Design review of a nanobody against a DUF503 domain-containing protein

Target, a DUF503 domain-containing protein from a Bacillota bacterium: MIGSAVISVRIIGAQSLKEKRGILLSIMRRTRNKFNAAVAEVGSQDLWQRSDIGVAVVSSTVKHAEQQLQQVIKFIEADPLLEVMTLEIDVF

Starting nanobody: QVQLVESGGGLVQPGRSLRLSCAASGYRIKHLTMAWYRQAPGKQRELVASIDSGGDADYADSVKGRFTISRDNGKNTVYLQMNSLKPEDTAVYYCNVDGSKYWGQGTQVTVSS

Computed backbone of the complex, before any changes:
């Protein structure tokens, strides 16, 4: 089973693409270090106050994939510099 | 943006029932564990019930047998059926994606004679 999420965020207080990239690289690195997950920016690369963060996990069951994704989402949304705007989840 | 809207609270006498609803927007609840919390004046928010994506529910001891959590993924909505209400159930009730920092305004439930 592959669980995927696209987490659309606003980056609070970013004043340049450089500042946005620093914030995103930090949360993506921390996410990869904490979870067995693939993480990358998948959209809104040219906007300094928006990003679409893609996440993928592999699990033997749908339920475990969903649990892992929800933990990753919780970790990302806990970052005080990010506001989650929308969330799309698929498991297949 | 992600948003949760609770409704269905009110003033009721002990022993009566209420059904709370929680409508989610900005995401689909289908793959998520959802929960109800409550907060009485001067107290910390406490977990009341949770329901996973498969429909398996768990309850605080104080509400077991009286409350039932349910979900309707098609309506993107979570429910809390509250039977045999007691004065100690008086609180503001909040739904939440389990562990999320995003909260709605809640809905007041007051149980008083």
């Amino acid at each position: 089973m592959i669980g995927s999420a696209v987490i659309s965020v606003r980056i609070i207080g970013a004043q340049s693409l450089k500042e946005k990239r620093g914030i995103l690289l930090s949360i993506m690195r921390r996410t990869r270090n904490k979870f067995n997950a693939a993480v990358a920016e998948v959209g809104s690369q040219d906007l300094w106050q928006r990003s679409d963060i893609g996440v993928a996990v592999v699990s033997s069951t749908v339920k475990h994939a969903e649990q892992q994704l929800q933990q990753v989402i919780k970790f990302i949304e806990a970052d005080p510099l990010l506001e989650v705007m929308t969330l799309e989840i698929d498991v297949f | 943006q992600v948003q949760l809207v609770e409704s269905g609270g009110g003033l009721v006498q002990p022993g009566r029932s209420l059904r709370l609803s929680c409508a989610a927007s900005g995401y689909r609840i289908k793959h998520l564990t959802m929960a109800w919390y409550r907060q009485a004046p001067g107290k910390q928010r406490e977990l009341v019930a949770s329901i996973d994506s498969g429909g398996d529910a768990d309850y605080a001891d104080s509400v077991k047998g009286r409350f039932t959590i349910s979900r309707d993924n098609g309506k993107n909505t979570v429910y809390l059926q509250m039977n045999s209400l007691k004065p100690e159930d008086t609180a503001v009730y909040y739904c939440n994606v389990d562990g999320s920092k995003y909260w709605g305004q809640g809905t007041q439930v007051t149980v008083s004679s």

The site spans a target helix, from Lys63 to Glu77, and a neighbouring strand, from Glu83 to Val91. Along the helix, the starting binder forms salt bridges from Asp52 and Asp56 to Lys63 and hydrogen bonds to Glu66, Gln70 and Glu77. Along the strand, its N-terminus and CDR1 pair with the target backbone, while its Tyr27, His31, Leu32 and Tyr102 cover hydrophobic side chains. Residues are numbered sequentially along each chain, with no antibody scheme.

All structures and binding outcomes here are computed predictions, not measurements. Each mutant is built on and compared with the current lead, initially the starting nanobody, and every substitution is in the binder.

S100G gives a poorer predicted binder. Ser100 in CDR3 hydrogen-bonds to target Glu77, whereas glycine has no hydroxyl to offer the carboxylate and hardly reaches it. That missing bond is the likely cost, and the serine stays.

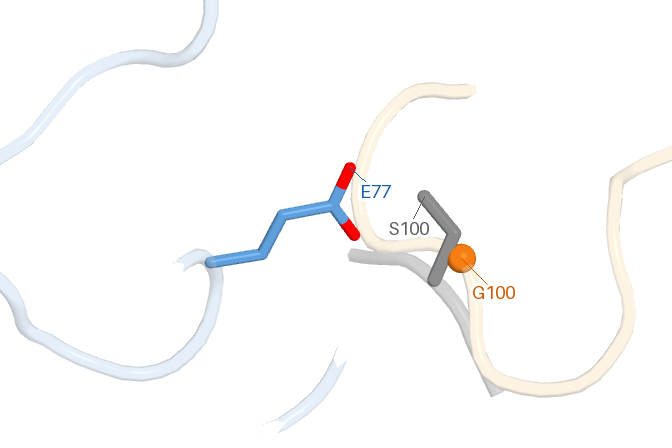
S100G beside target Glu77, with the old side chain in gray, the new one in orange and the target in blue. Here and below, any dashes link polar atoms that lie close in one sampled model; the text follows the consensus of the predictions, so the two can differ.

K30Y+H31M+D98L is a far poorer predicted binder, and the model cannot place it reliably. In the current lead, CDR1 His31 hydrogen-bonds to target Glu66 and rests against Ile89 and Val91. Binder Lys30 only grazes the target, and Asp98 bonds to target Gln70 through its backbone. Methionine cannot reproduce the polar role of histidine, which makes H31M a suspect, though the effects are not separated.

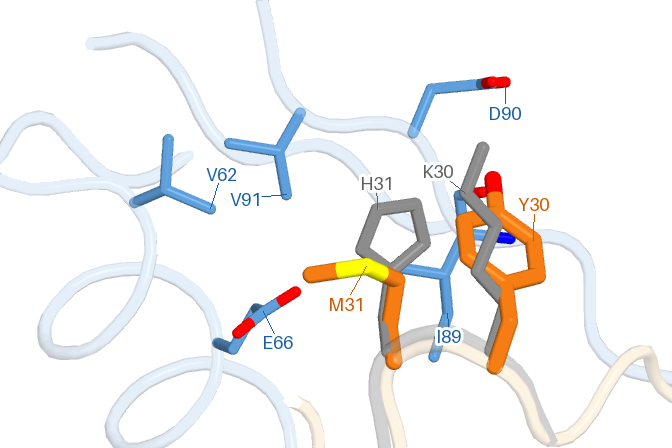
H31M and K30Y, laid onto the earlier pose, with target Val62, Glu66, Ile89, Asp90 and Val91.

L32T alone makes a much poorer predicted binder. Leu32 in CDR1 lies against target Gln70 and Ile89, bridging helix and strand. Threonine is shorter, more polar and branched close to the backbone, so it probably cannot fill that space. No dependable binding mode emerges.

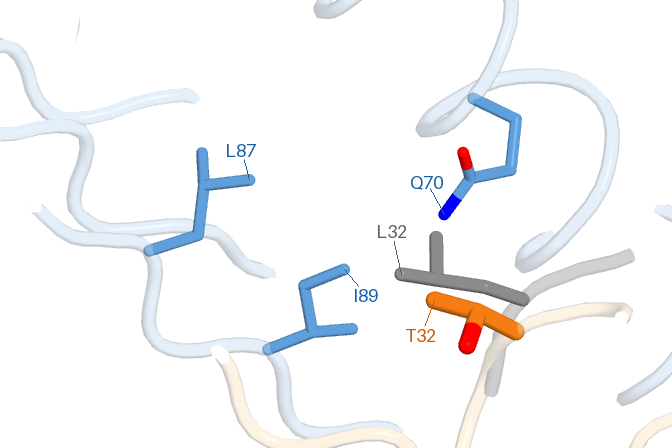
L32T with target Gln70, Leu87 and Ile89.

With K30Y+H31Y+D98Q, the nanobody is a far poorer predicted binder whose position on the target is uncertain. Tyrosine keeps a ring and a hydrogen-bonding group at position 31, but it is longer than histidine and may not fit between target Glu66 and the strand. The substitutions at 30 and 98 could also be responsible.

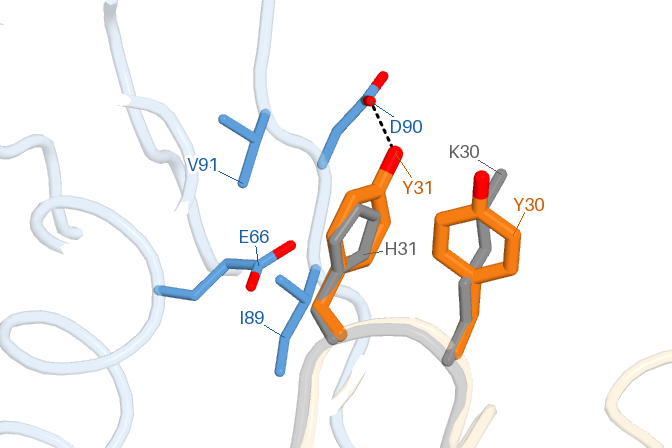
H31Y and K30Y near target Glu66, Ile89, Asp90 and Val91.

L32W+Y102H yields a much poorer predicted binder, without a trustworthy complex. Tryptophan may be too bulky for the space Leu32 occupies. In CDR3, Tyr102 leans on target Glu77 and Val84 and hydrogen-bonds to the Val84 backbone, a reach that the shorter histidine may lack. Either substitution could account for the loss.

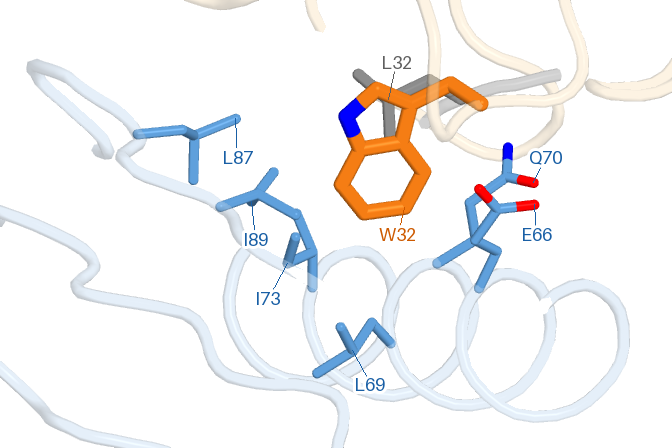
L32W among target Glu66, Leu69, Gln70, Ile73, Leu87 and Ile89.

G26S+Y27F+T33L is a better predicted binder and becomes the current lead. These CDR1 positions all keep their roles: residue 26 pairs with the backbone of target Leu87, the ring at 27 lies against Leu87, and the backbone of 33 bonds to target Gln70. Binder Gln1 even loses its backbone bond to target Met85. The contacts do not explain the gain.

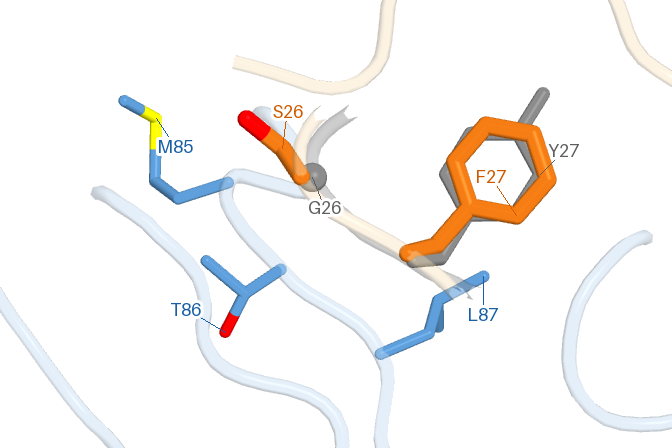
G26S and Y27F alongside target Met85, Thr86 and Leu87.

F27Y produces a better predicted binder and is carried forward with Ser26 and Leu33. The restored tyrosine does more than it does in the starting design, hydrogen-bonding to target Glu77 while contacting Val84, Thr86 and Leu87. Backbone pairing shifts too: binder Arg28 now bonds to target Leu87, and binder Gln1 to target Val84 and Met85, while binder Val2 lets go of Met85. The hydroxyl is the only chemical difference, so its link to the helix plausibly settles the loop along the strand.

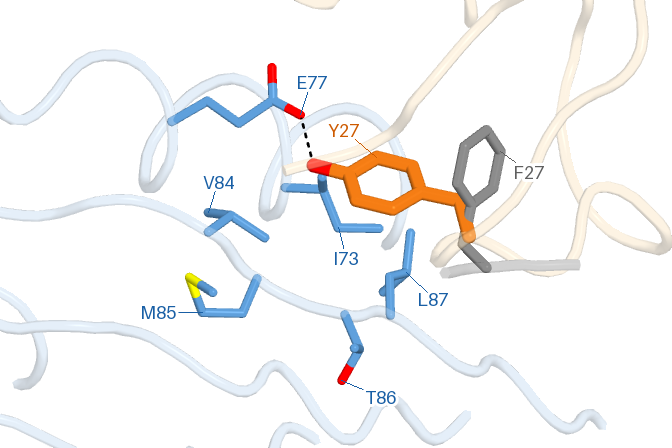
F27Y with target Ile73, Glu77 and Val84 through Leu87.

S53K results in a far poorer predicted binder that finds no convincing placement. Ser53 in CDR2 hydrogen-bonds to target Glu66. Lysine might seem a natural partner for that acid, but its long side chain probably lacks room, and its charge would lie near target Lys63.

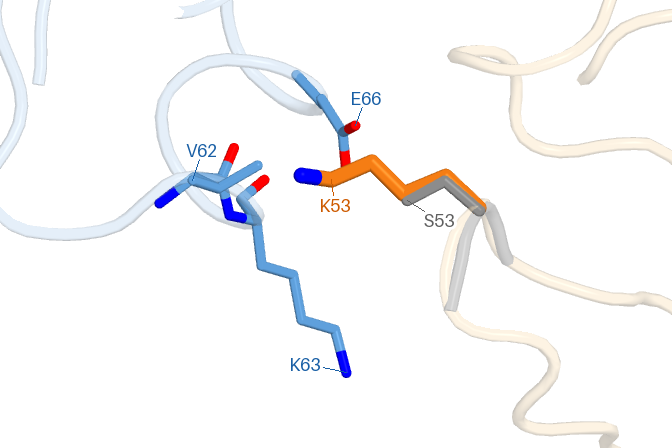
S53K, laid onto the earlier pose, near target Val62, Lys63 and Glu66.

The mutant Y27F+L32V is a much poorer predicted binder, with no reliable structure for the complex. Phenylalanine removes the hydroxyl that reaches target Glu77, and valine shortens a side chain that now touches target Gln70 and Leu87. Both plausibly contribute, given the preference for tyrosine at 27 and the result with the similarly shaped threonine at 32.

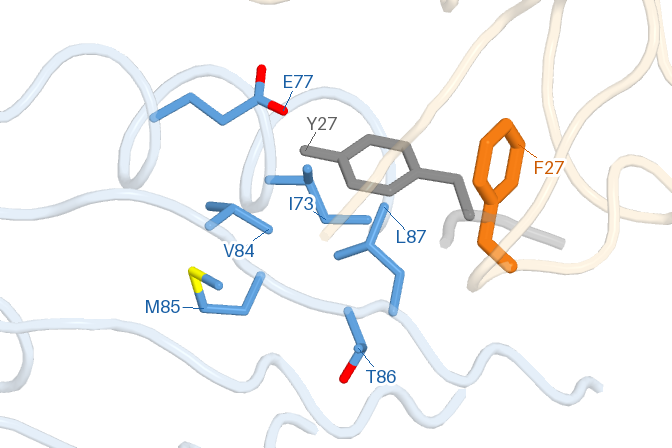
Y27F beside target Ile73, Glu77 and Val84 through Leu87.

S53G makes a better predicted binder and joins the current lead. Glycine gives up the hydrogen bond to target Glu66, so that bond is dispensable. Elsewhere, binder His31 gains contact with target Asp90, while binder Gln1 loses its strand pairing and Tyr27 its contact with target Thr86. Removing the side chain may let CDR2 relax or His31 seat more closely, although the contacts alone give no clear reason.

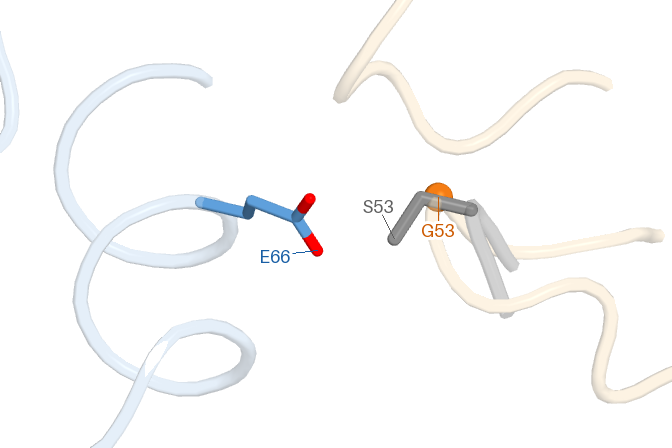
S53G next to target Glu66.

H31D+G53M+V97H is a far poorer predicted binder, and its pose is unresolved. Aspartate at 31 would bring a negative charge close to target Glu66 and Asp90 while removing the ring that covers the strand. Methionine adds bulk at 53, and histidine replaces a CDR3 valine that scarcely meets target Gln70. Repulsion and crowding are reasonable explanations, but neither is isolated.

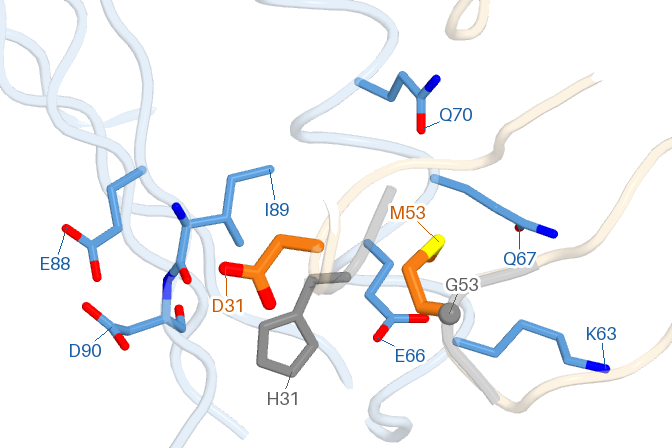
H31D and G53M, laid onto the earlier pose, with target Lys63, Glu66, Gln70, Ile89 and Asp90.

S26G+G53S+K101R gives a much poorer predicted binder. Ser53 regains its bond to target Glu66, and Arg101 in CDR3 engages target Glu77 much as lysine does, also reaching the Leu82 backbone. Gly26 still pairs with target Leu87 but no longer rests on Thr86. Nearby, binder Tyr27 loses target Glu77 and Val84, and binder Arg28 loses its backbone bond, while the N-terminus pairs with target Met85. This resembles the starting arrangement and suggests that Ser26 supports the improved seating of CDR1, though undoing S53G probably costs something too.

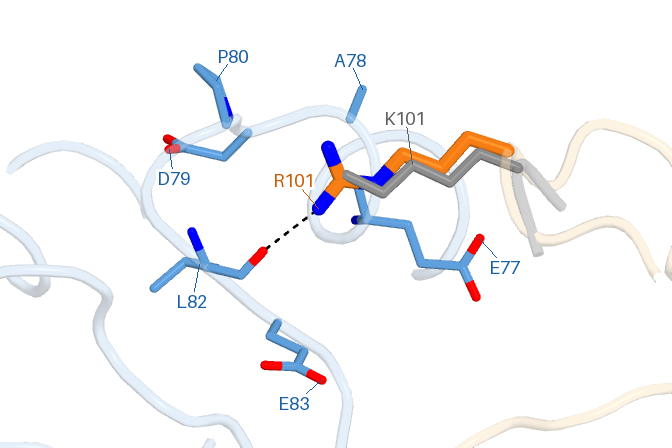
K101R with target Glu77 through Pro80, Leu82 and Glu83.

Y27N+V97Y comes out as a far poorer predicted binder. Asn27 only brushes target Leu87, where tyrosine covers Ile73, Val84 and Leu87 and bonds to Glu77. The new Tyr97 takes over the Glu77 bond and the Leu87 contact, and binder Asp98 gains a salt bridge to target Lys74. However, binder Ser26 and Arg28 both lose their pairing with the strand. Reaching the same target residues from CDR3 apparently cannot replace a well-seated CDR1.

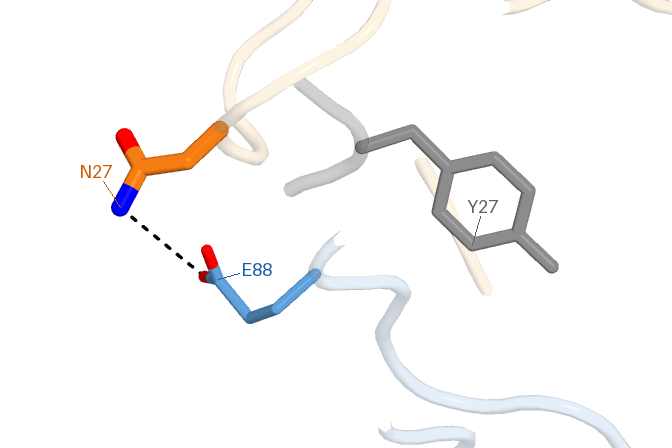
Y27N near target Glu88, with the old binder laid onto the new pose.

H31V by itself is a much poorer predicted binder, with no credible bound arrangement. His31 hydrogen-bonds to target Glu66 and lies across Ile89, Asp90 and Val91. Valine offers hydrophobic surface but has neither the polar nitrogens nor the flat ring. This mutant isolates the importance of position 31, which likely comes from combining those features.

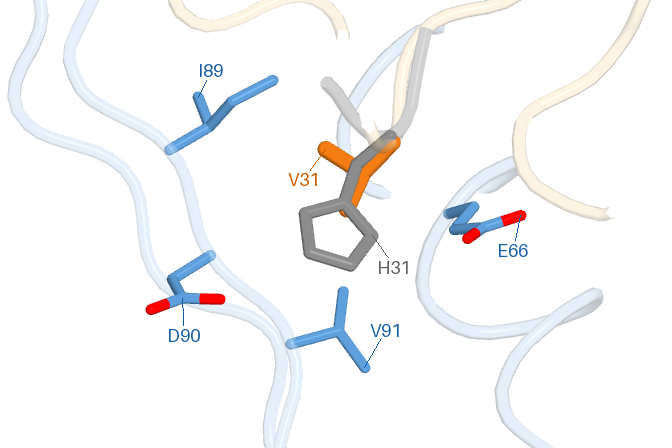
H31V with target Glu66, Ile89, Asp90 and Val91.

Combining Y27F+V97I+Y102G leaves a far poorer predicted binder. Ile97 gains contact with target Gln70, but Phe27 keeps only a glancing contact with target Leu87, and binder Ser26 and Arg28 come unpaired from the strand. Gly102 gives up the packing against target Glu77 and the bond to the Val84 backbone. Both tyrosines serve the same patch, so replacing them together probably loosens that end of the interface.

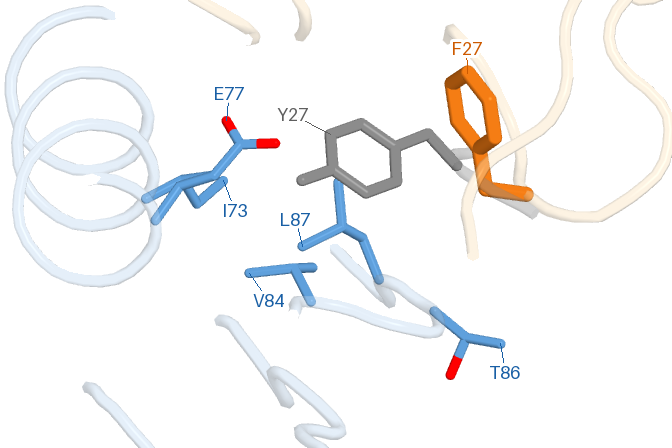
Y27F among target Ile73, Glu77, Val84, Thr86 and Leu87.

G53W is a much poorer predicted binder that cannot be placed with confidence. Gly53 sits just at the edge of contact with target Glu66, yet this does not appear to be a cavity waiting to be filled. With glycine favored over serine, and both lysine and tryptophan strongly disfavored, limited room is the simplest reading.

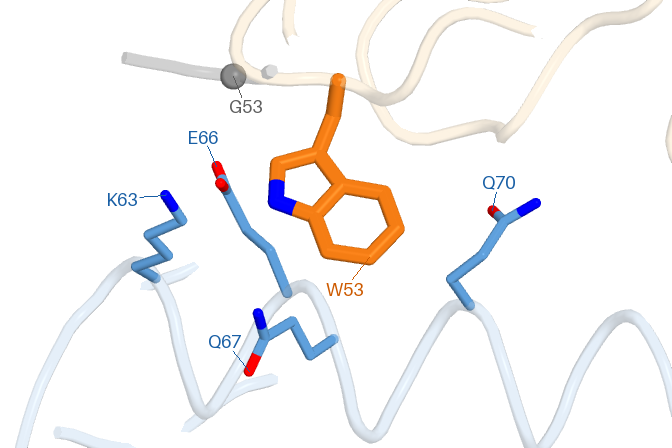
G53W facing target Lys63, Glu66, Gln67 and Gln70.

R28N+G99D makes a far poorer predicted binder, with no settled pose. Arg28 in CDR1 pairs with the backbone of target Leu87 and lies against Glu88. Asparagine could keep the backbone bond in principle, but it removes a positive charge beside that acid. Aspartate at 99 puts a negative charge near target Lys74 and Glu77 and may restrict CDR3. Either could be at fault.

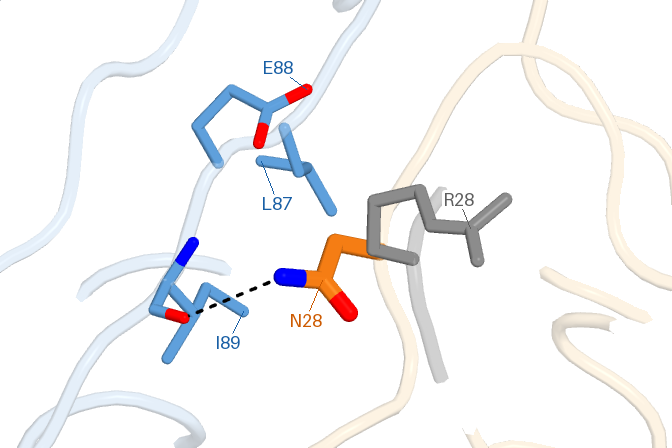
R28N alongside target Leu87, Glu88 and Ile89.

D58N+D98P gives a better predicted binder, and both substitutions are kept. Position 58 in CDR2 has no consistent target contact with either residue. Pro98 retains the backbone hydrogen bond to target Gln70, presumably through its carbonyl, since proline has no amide hydrogen. The contacts leave the gain unexplained. Proline may stiffen CDR3, or removing negative charge may suit this largely acidic site.

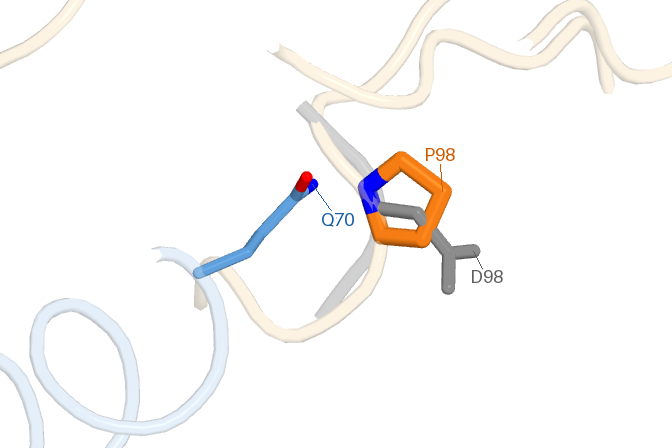
D98P next to target Gln70.

H31Q+L32A+G99R is a much poorer predicted binder, and the model gives no dependable complex. Glutamine could still bond to target Glu66 but lacks the histidine ring, and alanine is probably too short to span target Gln70, Leu87 and Ile89. Arginine also adds bulk at 99. The single substitutions at 31 and 32 suggest that lost CDR1 packing could be enough to explain the result.

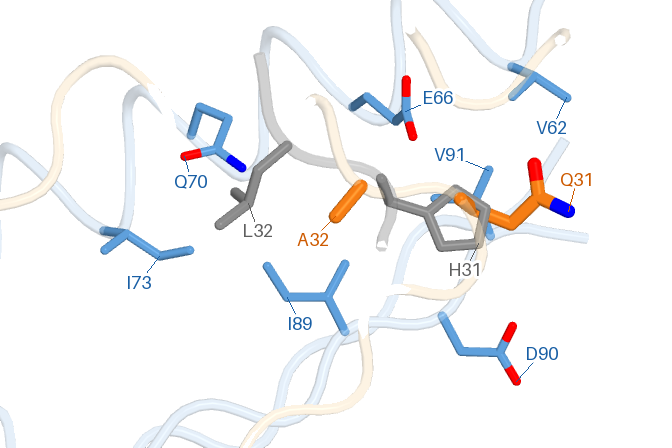
H31Q and L32A with target Glu66, Gln70, Ile73, Ile89, Asp90 and Val91.

The best design overall carries G26S+T33L+S53G+D58N+D98P and is a far better predicted binder than the starting nanobody, with a confidently modelled interface.

Final nanobody: QVQLVESGGGLVQPGRSLRLSCAASSYRIKHLLMAWYRQAPGKQRELVASIDGGGDANYADSVKGRFTISRDNGKNTVYLQMNSLKPEDTAVYYCNVPGSKYWGQGTQVTVSS

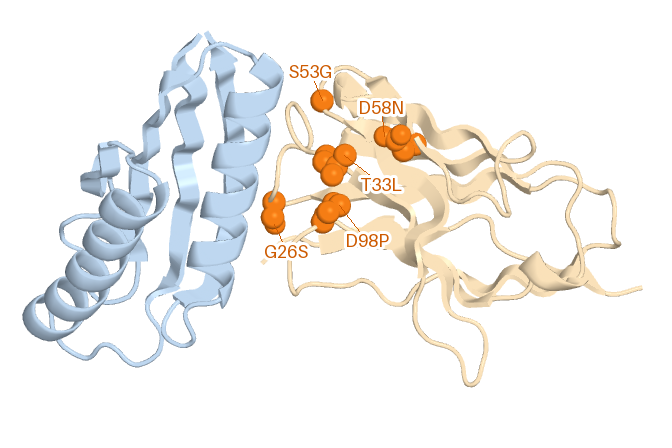
The final complex, with the target in pale blue, the binder in pale orange and side chains that differ from the start as orange spheres.

The predictions favor a binder whose CDR1 ties the target's strand to its helix. The backbones of binder residues 26 and 28 pair with target Leu87. Position 27 is best as tyrosine, with its ring on target Val84 and Leu87 and its hydroxyl at Glu77. Position 31 favors histidine, which bonds to target Glu66 while covering Ile89 through Val91, and position 32 favors leucine between target Gln70, Leu87 and Ile89.

Around that core, the favored design has glycine at 53, acids at 52 and 56 facing target Lys63, and backbone bonds from 33 and 98 to target Gln70. Binder Ser100, Lys101 and Tyr102 gather around target Glu77, where the serine hydroxyl appears worth keeping. Ser26 with Leu33, and Asn58 with Pro98, are supported as pairs, with no individual credit established. The predictions argue against large side chains at 53, replacing His31 or Leu32, removing the hydroxyls that reach target Glu77, and gaining CDR3 contacts at the expense of CDR1's pairing with the strand.